Q: What is the starting design, and how does it sit on its target?

A: It is a 69-residue minibinder against TsaE, a tRNA threonylcarbamoyladenosine biosynthesis protein from Bacillales. All structures and outcomes here are computed predictions, not measurements.

Target: MVELTFDSKSVEDTNRLAEQVARIVQPGDVLALKGDLGAGKTTFTQAFARALGVQERVNSPTFTLIKEYRGRIPLYHMDLYRLNGEEEAAALGLEEYFDGEGVCIVEWADRLGEALPKDVVHITMEETSPHTRRIRVWGTDGPGCDRVKELLEA

Starting binder: MKEVEIEVDGLYLRIQVLKEDEDEVRLLIRVRNEEGRLWAAIVDAPASDAEALAEKIREFIEEVARDSR

Folding the sequences together gives this model.
């Protein structure tokens, strides 16, 4: 396991981390975001997408679970809040995207259980005060581990 | 597993029933446009309220159409 811990004191700090992550991701990478409402997931996601060159605003409409965006590589934003269990995860056919040539950024990745690949980059966001967040970026296997090592060396 | 495939105005829809019982209907809707861009949504409504389900479907498809332009 390789881990980076980042203490964010502002939206600008969170944006900066997202931009750093965007510079090192490669086709096929999966980012699994975890954190409560208000922990900064939307802020991170929007900055990450902008840094990949996505022109349109990334959002989580009420019903939409997956939307593809076009940047320097395809970006698949997945907000799995509405997903109920592994049977529905299987119906979505997420392997096509996880094993594909774009980058997946996955909110509420816990909803996937065993369907989440082991080689993802985990991003855990915790509110530590009204204006501060602790952001952990970590990986245990394969590309997930490699990306965190690259992030630490930058 | 019940699934319907529909093409409307360059959008290719796959609608799959995830759950249907006396209490609710729950659908997975996957859409691709002619460029291959992907959207997916889950909508649900009480089994007794087909109009609520139809409205949610319409809302999602309208959003896809706006994004696809």

The binder's fourth strand pairs with the target's backbone from Phe63 to Glu68. Its third strand faces the target's helical residues Glu88, Ala91 and Leu92, while its helix reaches the target's Pro61, Phe63 and Lys67.

Q: In the first round, does Trp39Tyr leave predicted binding better or worse?

A: Worse. Either ring at this fourth-strand position rests against the target's Lys67, but tyrosine may cover it less fully. The binder's nearby Arg37 also loses its contacts with the target's Glu68.

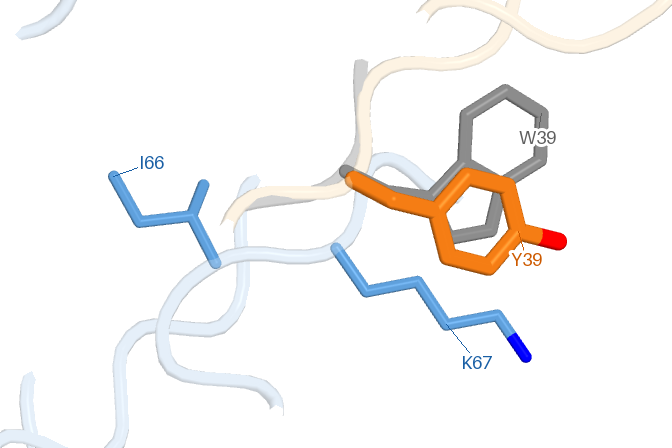
Trp39Tyr near the target's Ile66 and Lys67, with the old side chain gray, the new one orange and target residues blue. Here and below, any dashes link polar atoms that lie close in one sampled model; the text counts only contacts that most of the models share.

Q: Is Leu38Met a predicted gain, loss or neutral change?

A: Neutral. Methionine keeps the backbone hydrogen bonds to the target's Glu68 and the contact with Tyr97, trading Ile66 for Tyr76. Either hydrophobic side chain seems to suit this patch.

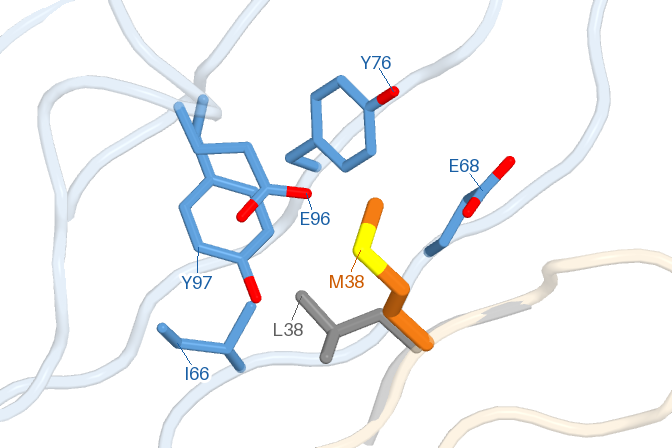
Leu38Met with the target's Ile66, Glu68, Tyr76 and Tyr97.

Q: After Ile42His, is the binder expected to attach better?

A: No, far less well. Isoleucine lies against the target's Leu65 and makes backbone hydrogen bonds with Phe63 and Arg82. With histidine, the binder cannot be placed reliably, so any explanation is tentative, but a polar ring may fit this hydrophobic spot poorly.

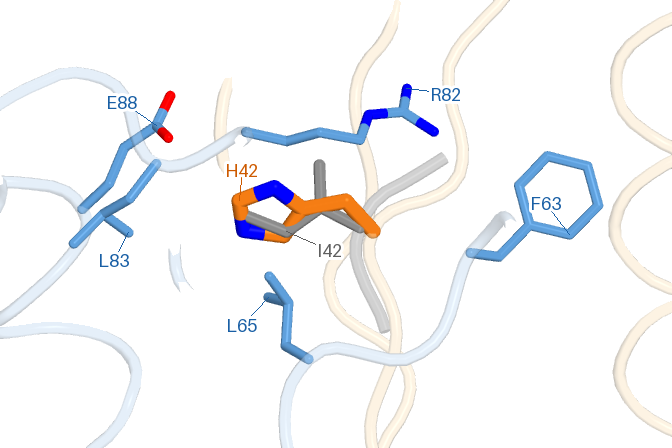
Ile42His with the target's Phe63, Leu65 and Arg82.

Q: Is Ala41Tyr a predicted upgrade?

A: No, a downgrade. Tyrosine meets the target's Phe63 as alanine does, but the binder's Ile42 loses its backbone bond to that residue and Val43 loses contact with it. The larger ring probably crowds the paired strands.

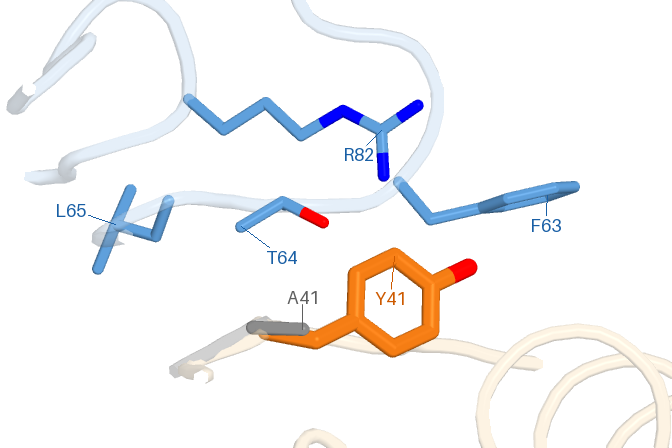
Ala41Tyr with the target's Phe63, Thr64 and Leu65.

Q: Could Gly36Arg tighten the modelled hold?

A: No, it stays similar. Both residues only graze the target's Glu68 and Arg70, so the added charge finds no real partner.

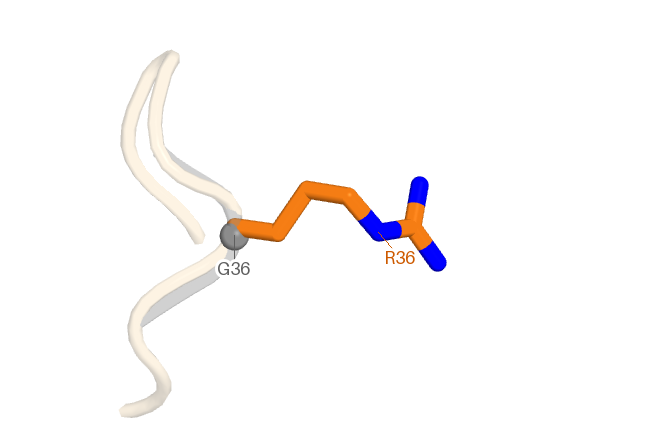
Gly36Arg, with no target residue close enough to be drawn.

Q: Does Lys56Arg make predicted binding better or worse?

A: Neither. From the binder's helix, both long, positive side chains lean on the target's Phe63, apparently doing the same job.

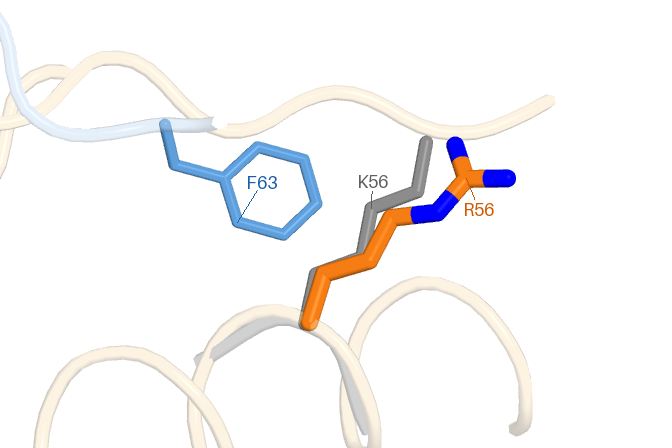
Lys56Arg with the target's Phe63.

Q: Is Ile42Tyr a gain, loss or neutral change in the predictions?

A: A large loss. As with histidine, the binder's placement is too uncertain to describe new contacts. The site beside the target's Leu65 may need a branched, nonpolar side chain instead of a ring. The starting sequence remains the working design.

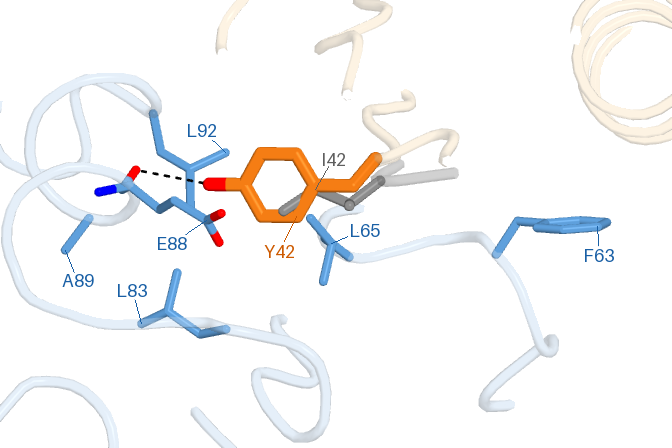
Ile42Tyr with the target's Phe63, Leu65, Leu83 and Leu92.

Q: With Phe60Trp, is the binder predicted to attach better?

A: Yes, it attaches better in the prediction. Phenylalanine in the binder's helix only brushes the target's Thr64, whereas tryptophan hydrogen-bonds to it and lies against Phe63. A larger ring with a hydrogen-bond donor plausibly supplies both reach and polarity. The binder's Glu59 loses contact with the target's Phe63, while its Arg30 gains a bond to the target's Leu92 backbone. Trp60 joins the working design.

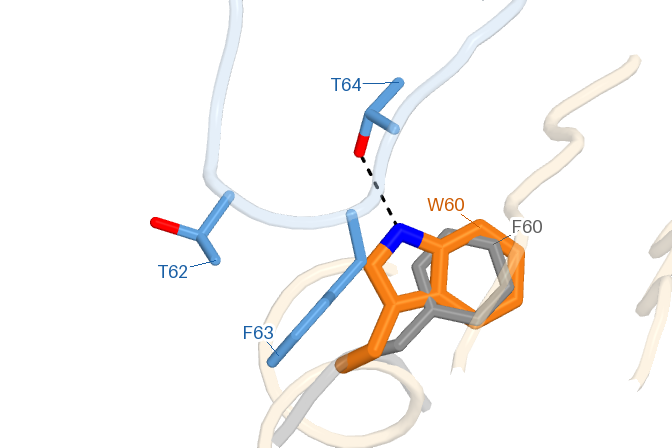
Phe60Trp with the target's Thr62, Phe63 and Thr64.

Q: Is Arg26His an expected upgrade over that working design?

A: No, a downgrade. Arginine on the third strand forms a salt bridge with the target's Glu88 and a hydrogen bond to the Arg82 backbone. Histidine manages only a hydrogen bond to Glu88, probably because it is shorter and mostly uncharged. The binder's Ile42 also loses its bond to the target's Arg82.

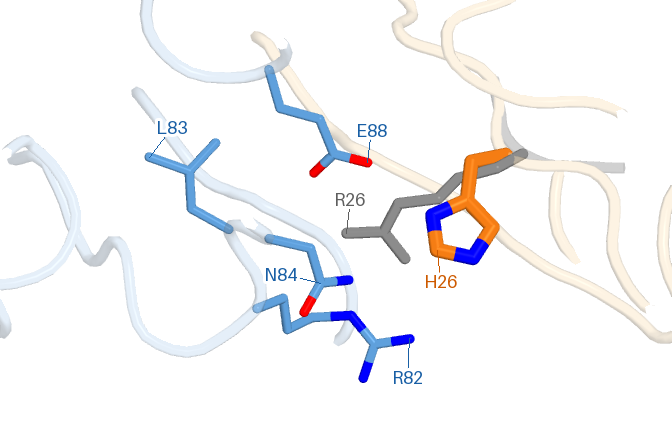
Arg26His with the target's Arg82, Asn84 and Glu88.

Q: Could Arg30Tyr give a tighter predicted hold?

A: No, a similar one. Tyrosine preserves the hydrogen bond to the target's Leu92 backbone and also nestles against that residue, while the binder's Leu38 loses contact with the target's Ile66. Positive charge seems dispensable here.

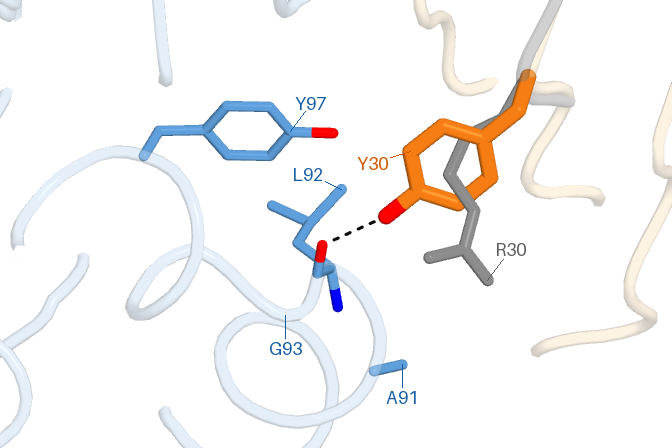
Arg30Tyr with the target's Ala91, Leu92 and Gly93.

Q: Does Asp44Leu leave computed binding better or worse?

A: Far worse. Aspartate on the fourth strand forms a salt bridge with the target's Arg82, which leucine hardly reaches. The binder's Ile42 loses its backbone bond to Arg82 too, suggesting that the charge pair steadies this end of the interface.

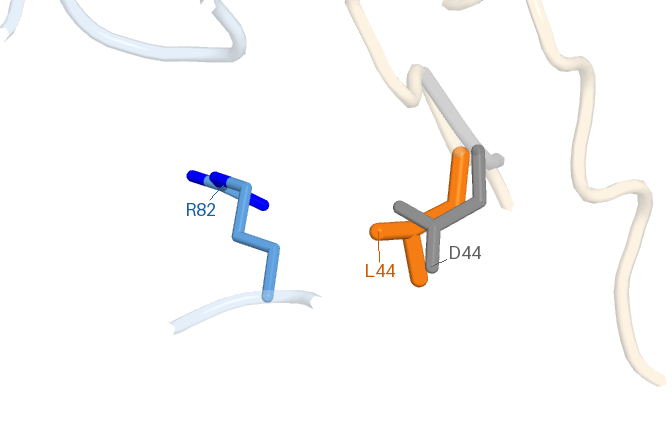
Asp44Leu with the target's Arg82.

Q: Does Ala41His count as a predicted gain, loss or neutral change?

A: A loss. Histidine keeps contact with the target's Phe63 and adds a hydrogen bond to its backbone. However, the binder's Ile42 loses its backbone bond there, and its Val43 and Lys56 lose contact with Phe63. As with tyrosine, bulk seems to cost the neighbours more than it contributes.

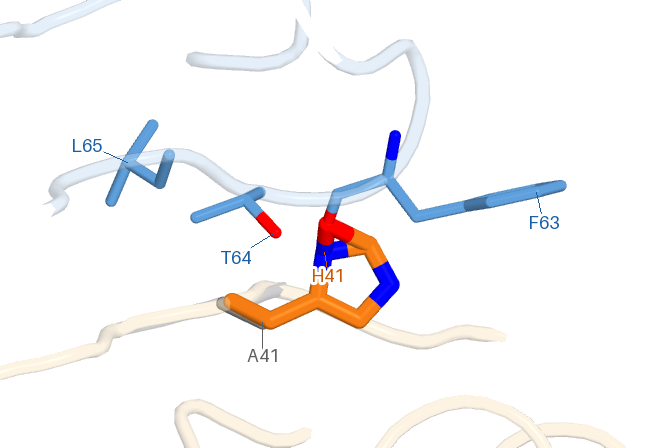
Ala41His with the target's Phe63, Thr64 and Leu65.

Q: After Gly36Gln, is the binder expected to attach better?

A: No, about as before. Glutamine, like glycine and arginine, stays at the fringe of the target's Glu68 and Arg70. The binder's Arg30 loses its bond to the target's Leu92 backbone without evident cost.

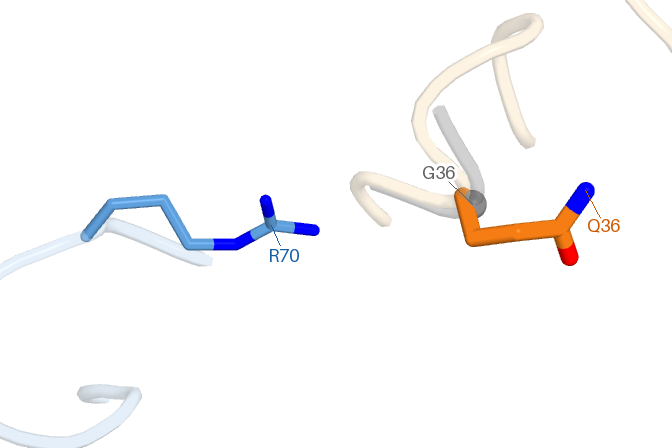
Gly36Gln with the target's Arg70.

Q: Is Ala40Glu a predicted upgrade?

A: No, a sideways move. Glutamate keeps the backbone bonds with the target's Leu65 and Ile66, still touches Ile66, and hydrogen-bonds to Tyr97. The binder's Arg32 loses its own bond to Tyr97, while its Arg30 gains a salt bridge with the target's Glu96. These and other exchanges may cancel out.

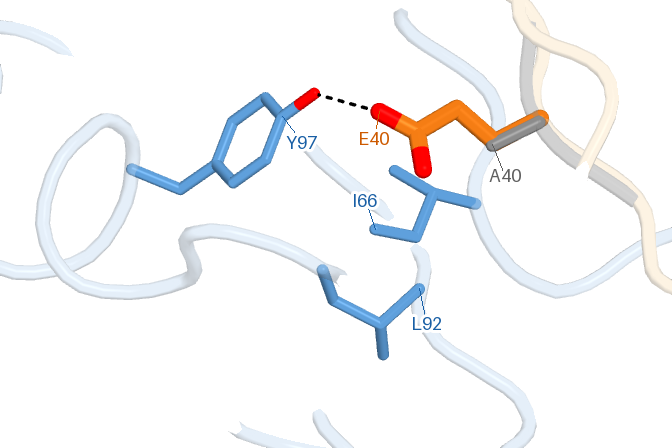
Ala40Glu with the target's Ile66, Leu92 and Tyr97.

Q: Could Ile42His tighten the modelled hold now that Trp60 is present?

A: No, it is far looser. This time histidine can be placed, keeping the backbone bond with the target's Phe63 and the contact with Leu65. But the bonds from this position and the binder's Arg26 to the target's Arg82 disappear, as does the one from the binder's Arg30 to the target's Leu92. A ring here seems to unsettle the surrounding interface.

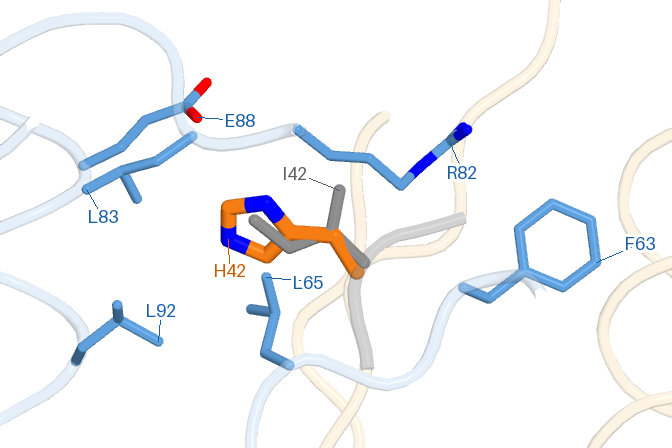
Ile42His with the target's Phe63, Leu65, Arg82 and Leu92.

Q: Does Ala40Val leave predicted binding better or worse?

A: Better. Valine keeps alanine's backbone bonds with the target's Leu65 and Ile66 and its contact with Ile66. The binder's Arg30 now rests against the target's Leu92, though its Arg32 and Leu38 lose contacts with the target's Tyr97 and Ile66, respectively. The contacts alone do not explain the gain. Valine favors strands and may fill this hydrophobic space more snugly than alanine, without glutamate's charge. It joins the working design.

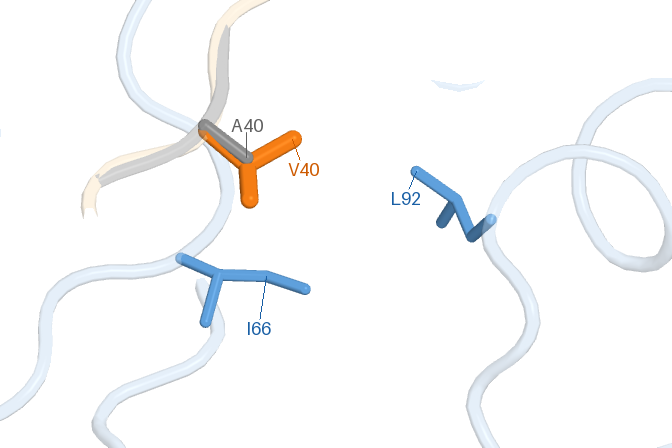
Ala40Val with the target's Ile66 and Leu92.

Q: Which design is best overall?

A: The one carrying Phe60Trp + Ala40Val. It is predicted to bind far better than the start, and its modelled interface is confident.

Final binder: MKEVEIEVDGLYLRIQVLKEDEDEVRLLIRVRNEEGRLWVAIVDAPASDAEALAEKIREWIEEVARDSR

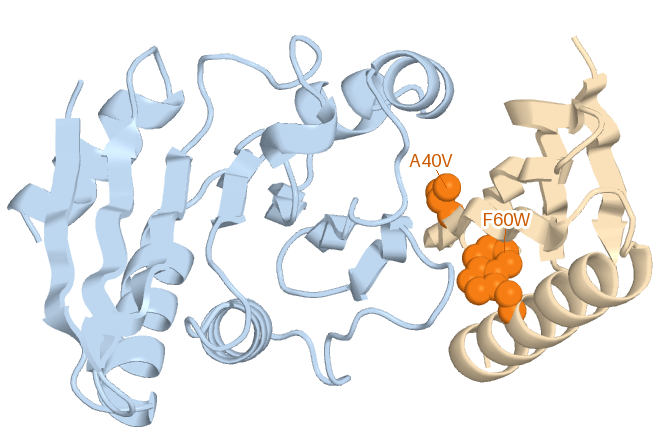
The final complex, with the target pale blue, the binder pale orange and the side chains that differ from the start as orange spheres.

Q: What does this target want from a binder?

A: The predictions favor a strand paired with the target's Phe63 to Glu68, with carefully sized side chains. On the binder, that means valine at 40, small alanine at 41 and isoleucine at 42. Tryptophan is preferred at 39, against the target's Lys67, and at 60, where it reaches the target's Phe63 and Thr64. The binder's Asp44 and Arg26 supply the favored charges opposite the target's Arg82 and Glu88.

Binder positions 30, 36, 38 and 56 tolerate the mutations tried, without predicted gain. The predictions argue against rings at 41 and especially 42, against removing either of those charge pairs, and against adding a contact at the expense of the backbone pairing.